A phenylalanine, set among small alanines on a helical surface, is the landmark of this site on a phasin protein from Paraburkholderia.

Target sequence: MTEDKSPLPQALEVPASDQLLDSILEKAATAAQRTVEQFAKLASLARAIEQCNSSPARRAKLLFAFEEIAASAEANARLDAEFFQGLRNGQILKRELRRAHYEHVEADADSEVTILAPSTMTRH

Starting minibinder, 84 residues: QRLQRVIRRLEKRAEIAKDFLLKIEQLEESAKEKGPDGGDDSEDEREEIREVALEIFGPFIEMVSVPAEDIPEARPAVSKMSSS

The predicted pose of the binder on its target:
Amino acid sequence: MTEDKSPLPQALEVPASDQLLDSILEKAATAAQRTVEQFAKLASLARAIEQCNSSPARRAKLLFAFEEIAASAEANARLDAEFFQGLRNGQILKRELRRAHYEHVEADADSEVTILAPSTMTRH
Amino acid sequence: QRLQRVIRRLEKRAEIAKDFLLKIEQLEESAKEKGPDGGDDSEDEREEIREVALEIFGPFIEMVSVPAEDIPEARPAVSKMSSS
């Protein structure tokens, strides 16, 4: 049993890639369905407001409901954006960890050459 | 006028969301076809599917996240009623 990459920073939970893909697609479908429902509801309210040419009080009530649902839709969109932005950031981090792992393997191969001196090379 | 413009925007956004949902369902079908039967190539293909999904999310999220401009000004035609 030779040395392999035992000191993996996989102490973090790294779910199977199938689980990650399924989770992304499930969350995407849920967000899409919710968005369809919310915009359809807003459109229905806007039509009710357009068809309401009677009392201003009824129109004001419909406008209030419209604003309330629109605020909810905006809040949901913000949460969705934060979630998907987090997924994109996680994908970037995964690429950085994969790159660091490759450098660790490469550095391990070079460790017999003792080239750590230029490790202070600038940012890359 | 204004209200009709708002209705048209809302209906267009619902259509965009439906198109996005259709694309996600197509990605789910693609992932199912490549399921666990594939070898190492299937893992690369599933990663590609994930990258496509994340690419599609950006434009969708930006369009959904348009703030106050989509909310009609709810200035009450009824004057403010100050409570005592």

All structures and outcomes here are computed by a model rather than measured.

## Position 64

Problem: Binder Val64 touches target Thr35, Phe39 and Ala77. What follows from changing valine 64 to glycine?

Solution: The variant ranks worse, with no reliable pose. Glycine probably sacrifices both nonpolar contact and helix stability.

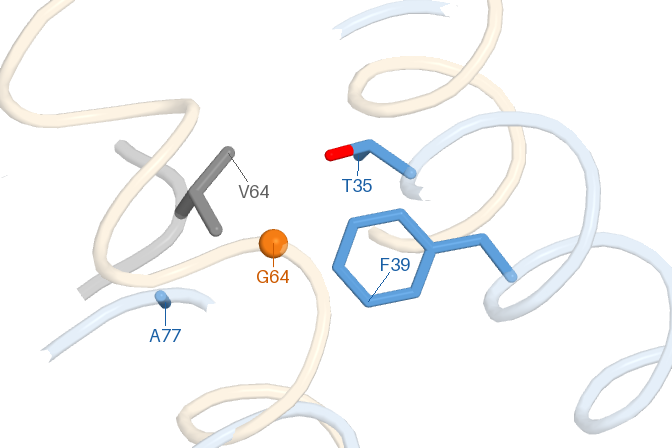
Valine 64 to glycine, overlaid on the earlier pose near target Thr35, Phe39 and Ala77, with the old side chain gray, the new orange and target residues blue. Dashes in these pictures mark polar contacts in a single prediction; only those that persist from model to model count as bonds in the text.

## Position 72

Problem: Binder Pro72 has no steady target contact. Does changing proline 72 to lysine matter?

Solution: The modelled interface improves, making this the running best. Lysine makes no steady contact either, so the benefit may be indirect.

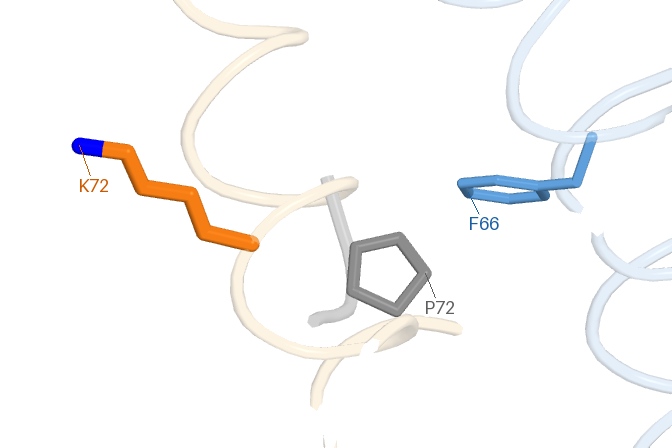
Proline 72 to lysine, with target Phe66.

## Position 46

Problem: Binder Arg46 initially paired with target Asp18 and Asp22 but lacks steady contacts in the running best. What about arginine 46 to isoleucine?

Solution: The variant ranks far worse and cannot be placed confidently. Positive charge near those aspartates may matter even without a persistent salt bridge.

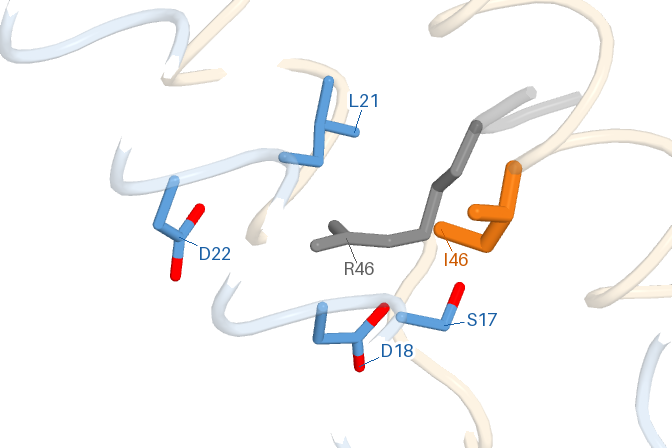
Arginine 46 to isoleucine, with target Ser17, Asp18, Leu21 and Asp22.

## Position 28

Problem: Binder Glu28 rests against target Leu25. How does glutamate 28 to arginine fare?

Solution: It is expected to enhance affinity and is kept. Arginine still touches Leu25, and its charge may better suit nearby target Glu26, though no salt bridge appears.

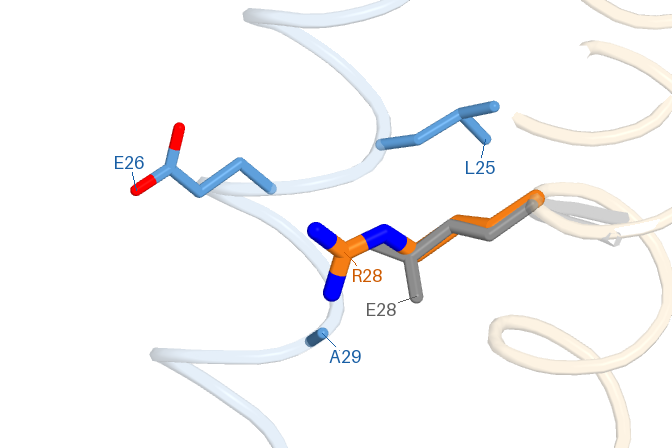
Glutamate 28 to arginine, with target Leu25, Glu26 and Ala29.

## Position 11

Problem: Binder Glu11 forms a salt bridge with target Arg47. What does glutamate 11 to lysine do?

Solution: The ranking hardly moves, and the running best stands. Like charges now sit close together, which suggests the bridge contributes little.

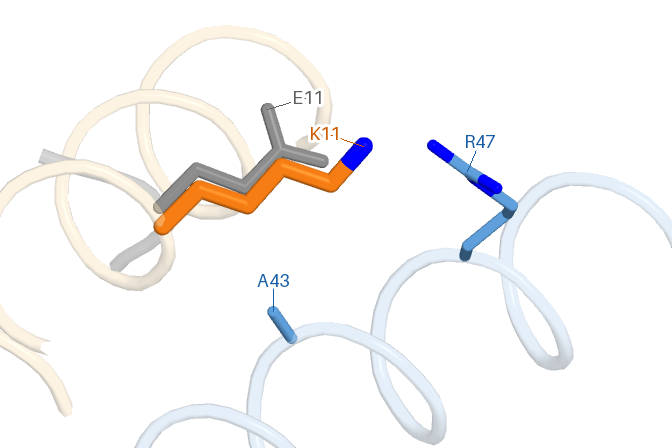
Glutamate 11 to lysine, with target Ala43 and Arg47.

## Position 13

Problem: Binder Arg13 lies against target Phe39. What comes of arginine 13 to phenylalanine?

Solution: The modelled interface deteriorates, so arginine stays. The new ring also touches Phe39, and the contacts do not clearly explain the decline.

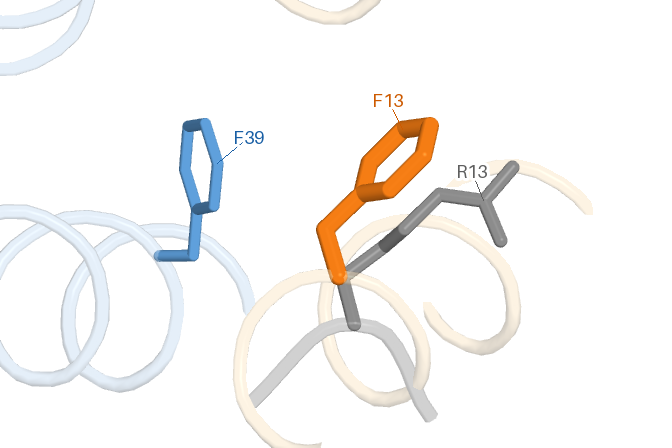
Arginine 13 to phenylalanine, with target Phe39.

## Position 57

Problem: Binder Phe57 meets target Ala28 and Phe84. How does phenylalanine 57 to leucine compare?

Solution: It ranks about the same and is not adopted. Leucine touches target Arg88 instead, while binder Phe60 reaches Ala28, perhaps compensating.

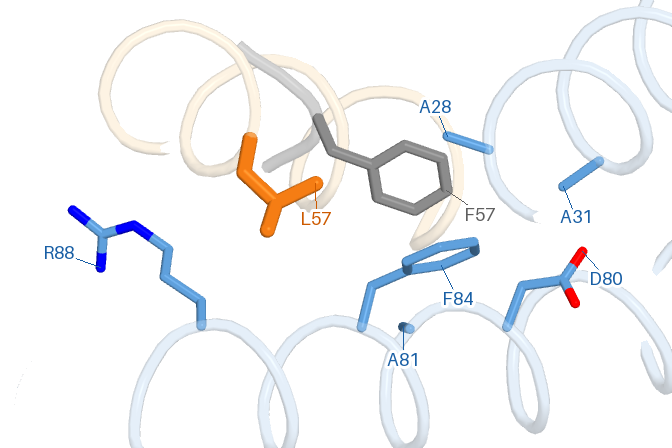
Phenylalanine 57 to leucine, with target residues including Ala28, Phe84 and Arg88.

## Positions 7, 10, 65 and 71

Problem: Binder Ile7 touches target Ala46 and Arg47, binder Leu10 target Leu42 and Ala43, and binder Ile71 target Ala70; binder Ser65 has no steady partner. What if we change isoleucine 7 to alanine, leucine 10 to serine, serine 65 to arginine and isoleucine 71 to leucine?

Solution: The combination ranks better and is carried forward. Ala7 retains Arg47, Ser10 adds target Phe39 to its contacts, and Leu71 only grazes Ala70. Arg65 forms a salt bridge with target Glu74, though it also nears target Arg78. Smaller side chains may let the helix settle closer, or the bridge may help, but no substitution can be credited alone.

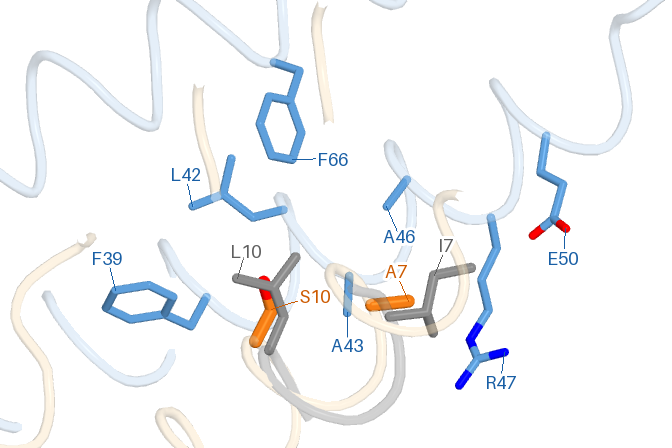
Leucine 10 to serine and isoleucine 7 to alanine, with target residues including Phe39, Leu42, Ala43 and Arg47.

## Position 14

Problem: Binder Ala14 contacts target Phe39. What is the effect of alanine 14 to proline?

Solution: It is expected to reduce affinity sharply, and no dependable pose emerges. Proline lacks a backbone amide hydrogen and likely distorts this contacting helix.

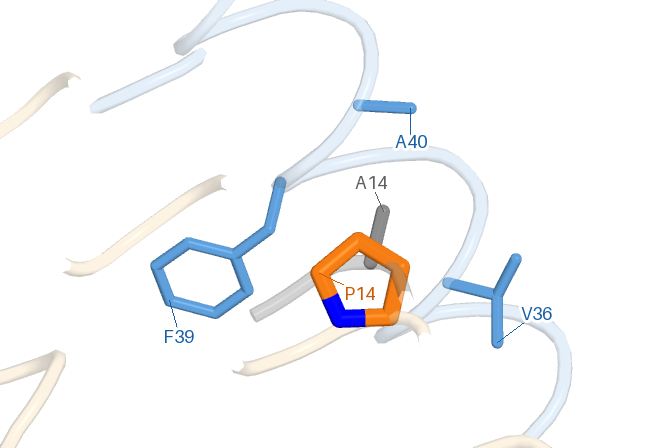
Alanine 14 to proline, with target Val36, Phe39 and Ala40.

## Position 4

Problem: Binder Gln4 touches and hydrogen-bonds to target Glu50. How does glutamine 4 to arginine rank?

Solution: About level, so glutamine remains. A salt bridge replaces the hydrogen bond, apparently an even trade.

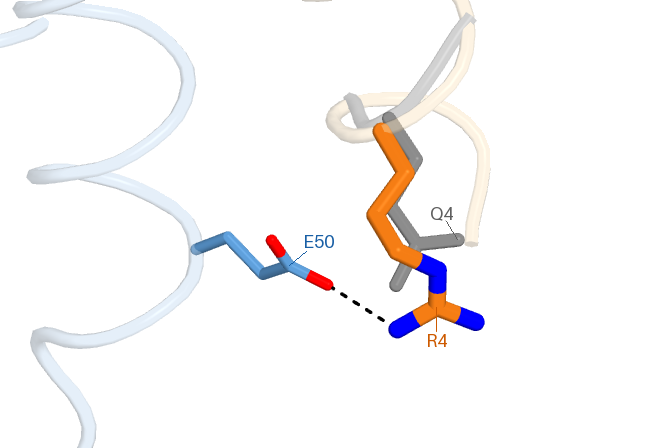
Glutamine 4 to arginine, with target Glu50.

## Position 50

Problem: Binder Arg50 touches target Leu21 and Ile24, near the like-charged target Lys94. What happens with arginine 50 to phenylalanine?

Solution: The ranking is essentially unchanged, and arginine is retained. The ring adds target Leu20 and Gln91, but binder Leu54 loses Ile24, possibly cancelling the gain.

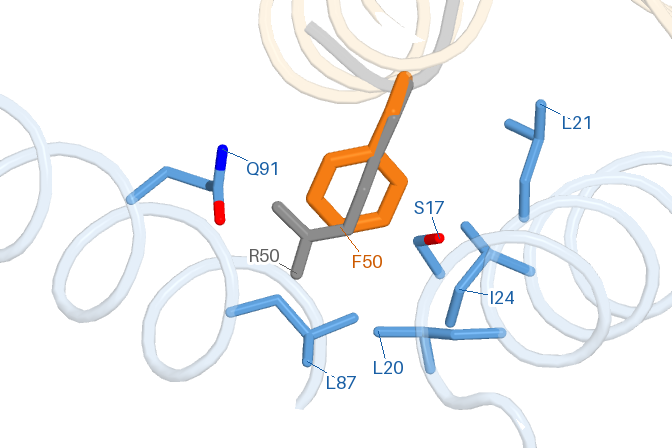
Arginine 50 to phenylalanine, with target residues including Leu20, Leu21, Ile24 and Gln91.

## Positions 27, 47, 50 and 60

Problem: Binder Leu27 meets target Leu25, binder Glu47 brushes target Gln91, binder Arg50 touches target Leu21 and Ile24, and binder Phe60 covers target Ala32 and Thr35. What results from leucine 27 to alanine, glutamate 47 to lysine, arginine 50 to methionine and phenylalanine 60 to leucine?

Solution: The modelled interface deteriorates greatly, and the set is dropped. Met50 and Leu60 keep those partners, but Ala27 scarcely reaches Leu25 and Lys47 has no steady contact. Binder Arg46 also loses its bridge to target Asp22. Thinner packing may contribute, though the cause is not isolated.

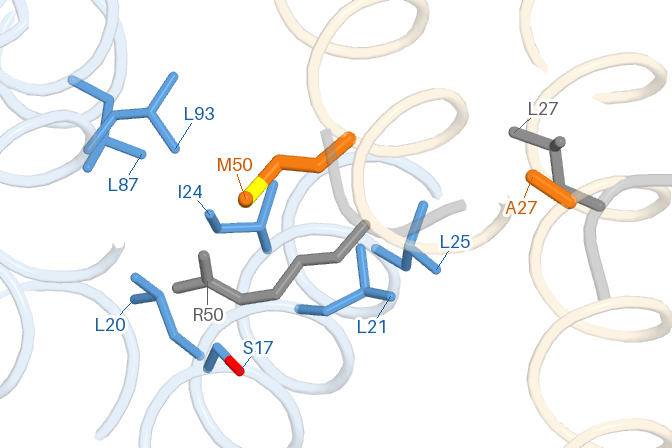
Arginine 50 to methionine and leucine 27 to alanine, with target residues including Leu21, Ile24 and Leu25.

## Position 3

Problem: Binder Leu3 sits against target Ile49 and Glu50. What does leucine 3 to tyrosine bring?

Solution: The modelled interface improves, giving a new running best. Tyrosine keeps both partners and reaches target Ala46 and Leu63, plausibly covering nonpolar surface that leucine left open.

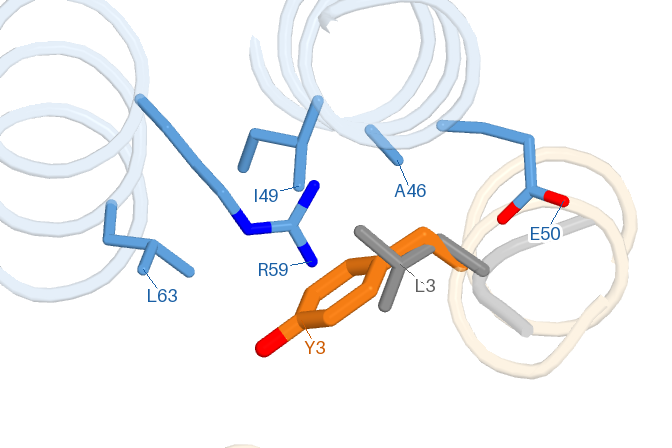
Leucine 3 to tyrosine, with target Ala46, Ile49, Glu50, Arg59 and Leu63.

## Position 32

Problem: Binder Lys32 makes no lasting target contact. How does lysine 32 to arginine perform?

Solution: It ranks much the same and is set aside. Arginine preserves the charge and likewise finds no steady partner.

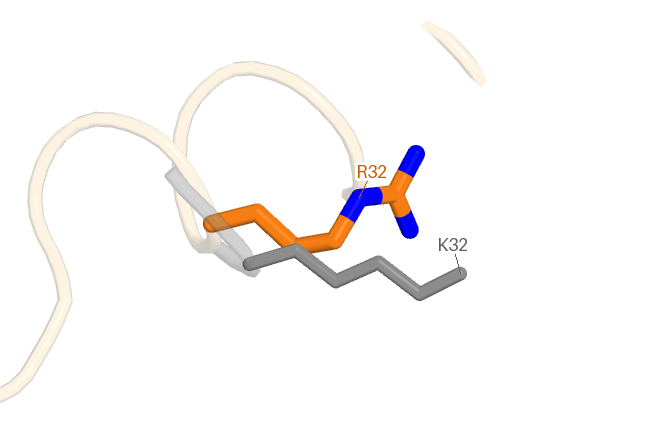
Lysine 32 to arginine, with no target residue close enough to draw.

## Position 61

Problem: Binder Ile61 touches target Ala77. What follows from isoleucine 61 to glutamate?

Solution: This is expected to reduce affinity, so isoleucine stays. Glutamate contacts target Ala81 but approaches target Asp80, where repulsion is likely. Binder Arg65 also loses its bridge to target Glu74.

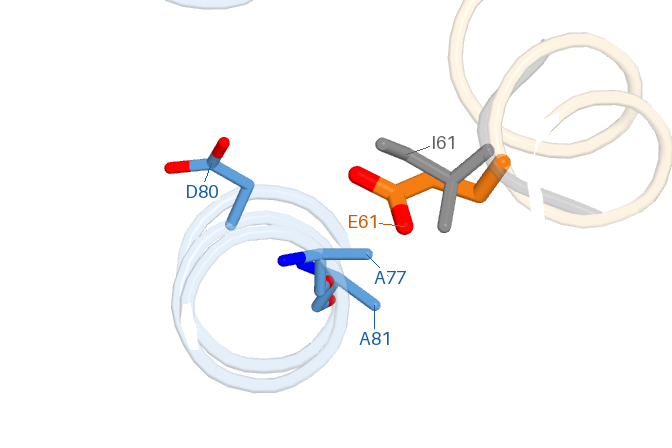
Isoleucine 61 to glutamate, with target Ala77, Asp80 and Ala81.

## Positions 6, 11, 36 and 54

Problem: Binder Val6 touches target Ala46 and Phe66, binder Glu11 meets target Ala43 and Arg47, and binder Pro36 has no steady partner. Binder Leu54 nestles among target Ile24, Phe84, Leu87, Arg88 and Gln91. What about valine 6 to isoleucine, glutamate 11 to lysine, proline 36 to lysine and leucine 54 to lysine?

Solution: The variant ranks far worse and is discarded. The pose shifts: Ile6 keeps its partners, Lys11 skims Ala43, Lys36 remains unpaired, and Lys54 only brushes Leu87 and Arg88. Lys11 alone was neutral earlier. Placing charge in Leu54's largely nonpolar niche is a plausible cause, but is not tested separately.

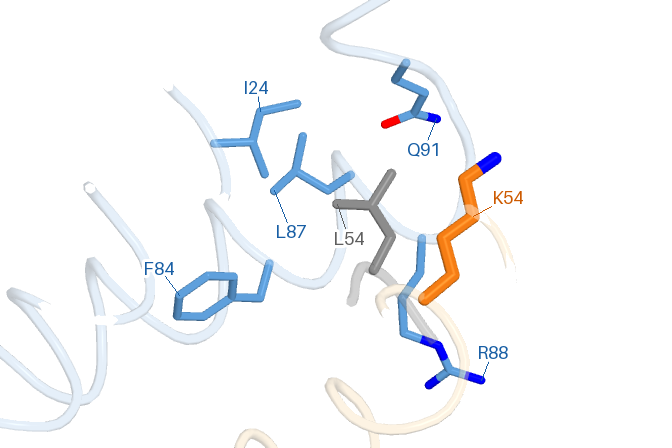
Leucine 54 to lysine, with target Ile24, Phe84, Leu87, Arg88 and Gln91.

## What the target wants

The overall best is the Tyr3 variant, which also carries Ala7, Ser10, Arg28, Arg65, Leu71 and Lys72. It ranks far better than the start, with a confidently predicted interface.

Final sequence: QRYQRVARRSEKRAEIAKDFLLKIEQLRESAKEKGPDGGDDSEDEREEIREVALEIFGPFIEMVRVPAEDLKEARPAVSKMSSS

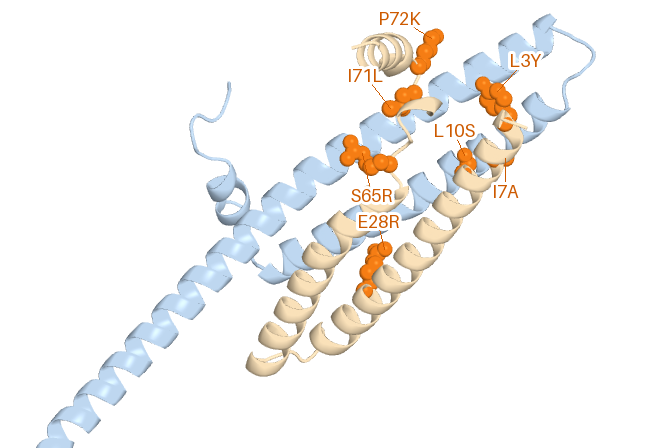
The final complex, with the target pale blue, the binder pale orange and side chains that differ from the start as orange spheres.

The predictions favor two intact binder helices laid along the target's largely nonpolar surface. On the first, they favor tyrosine at position 3 near target Ile49 and Leu63, and Arg13 and Ala14 against target Phe39. Small residues fit at 7 and 10, though tested only within a group. On the second, they favor nonpolar side chains at 61 and 64, and probably at 54 beside target Phe84 and Leu87.

Arginine is favored at binder position 46, facing target Asp18 and Asp22, at 28 beside target Leu25, and possibly at 65 opposite target Glu74. Binder positions 4, 11, 32, 50 and 57 tolerate the single substitutions tried. The predictions argue against proline at 14, glycine at 64, phenylalanine at 13, isoleucine at 46 and negative charge at 61 near target Asp80.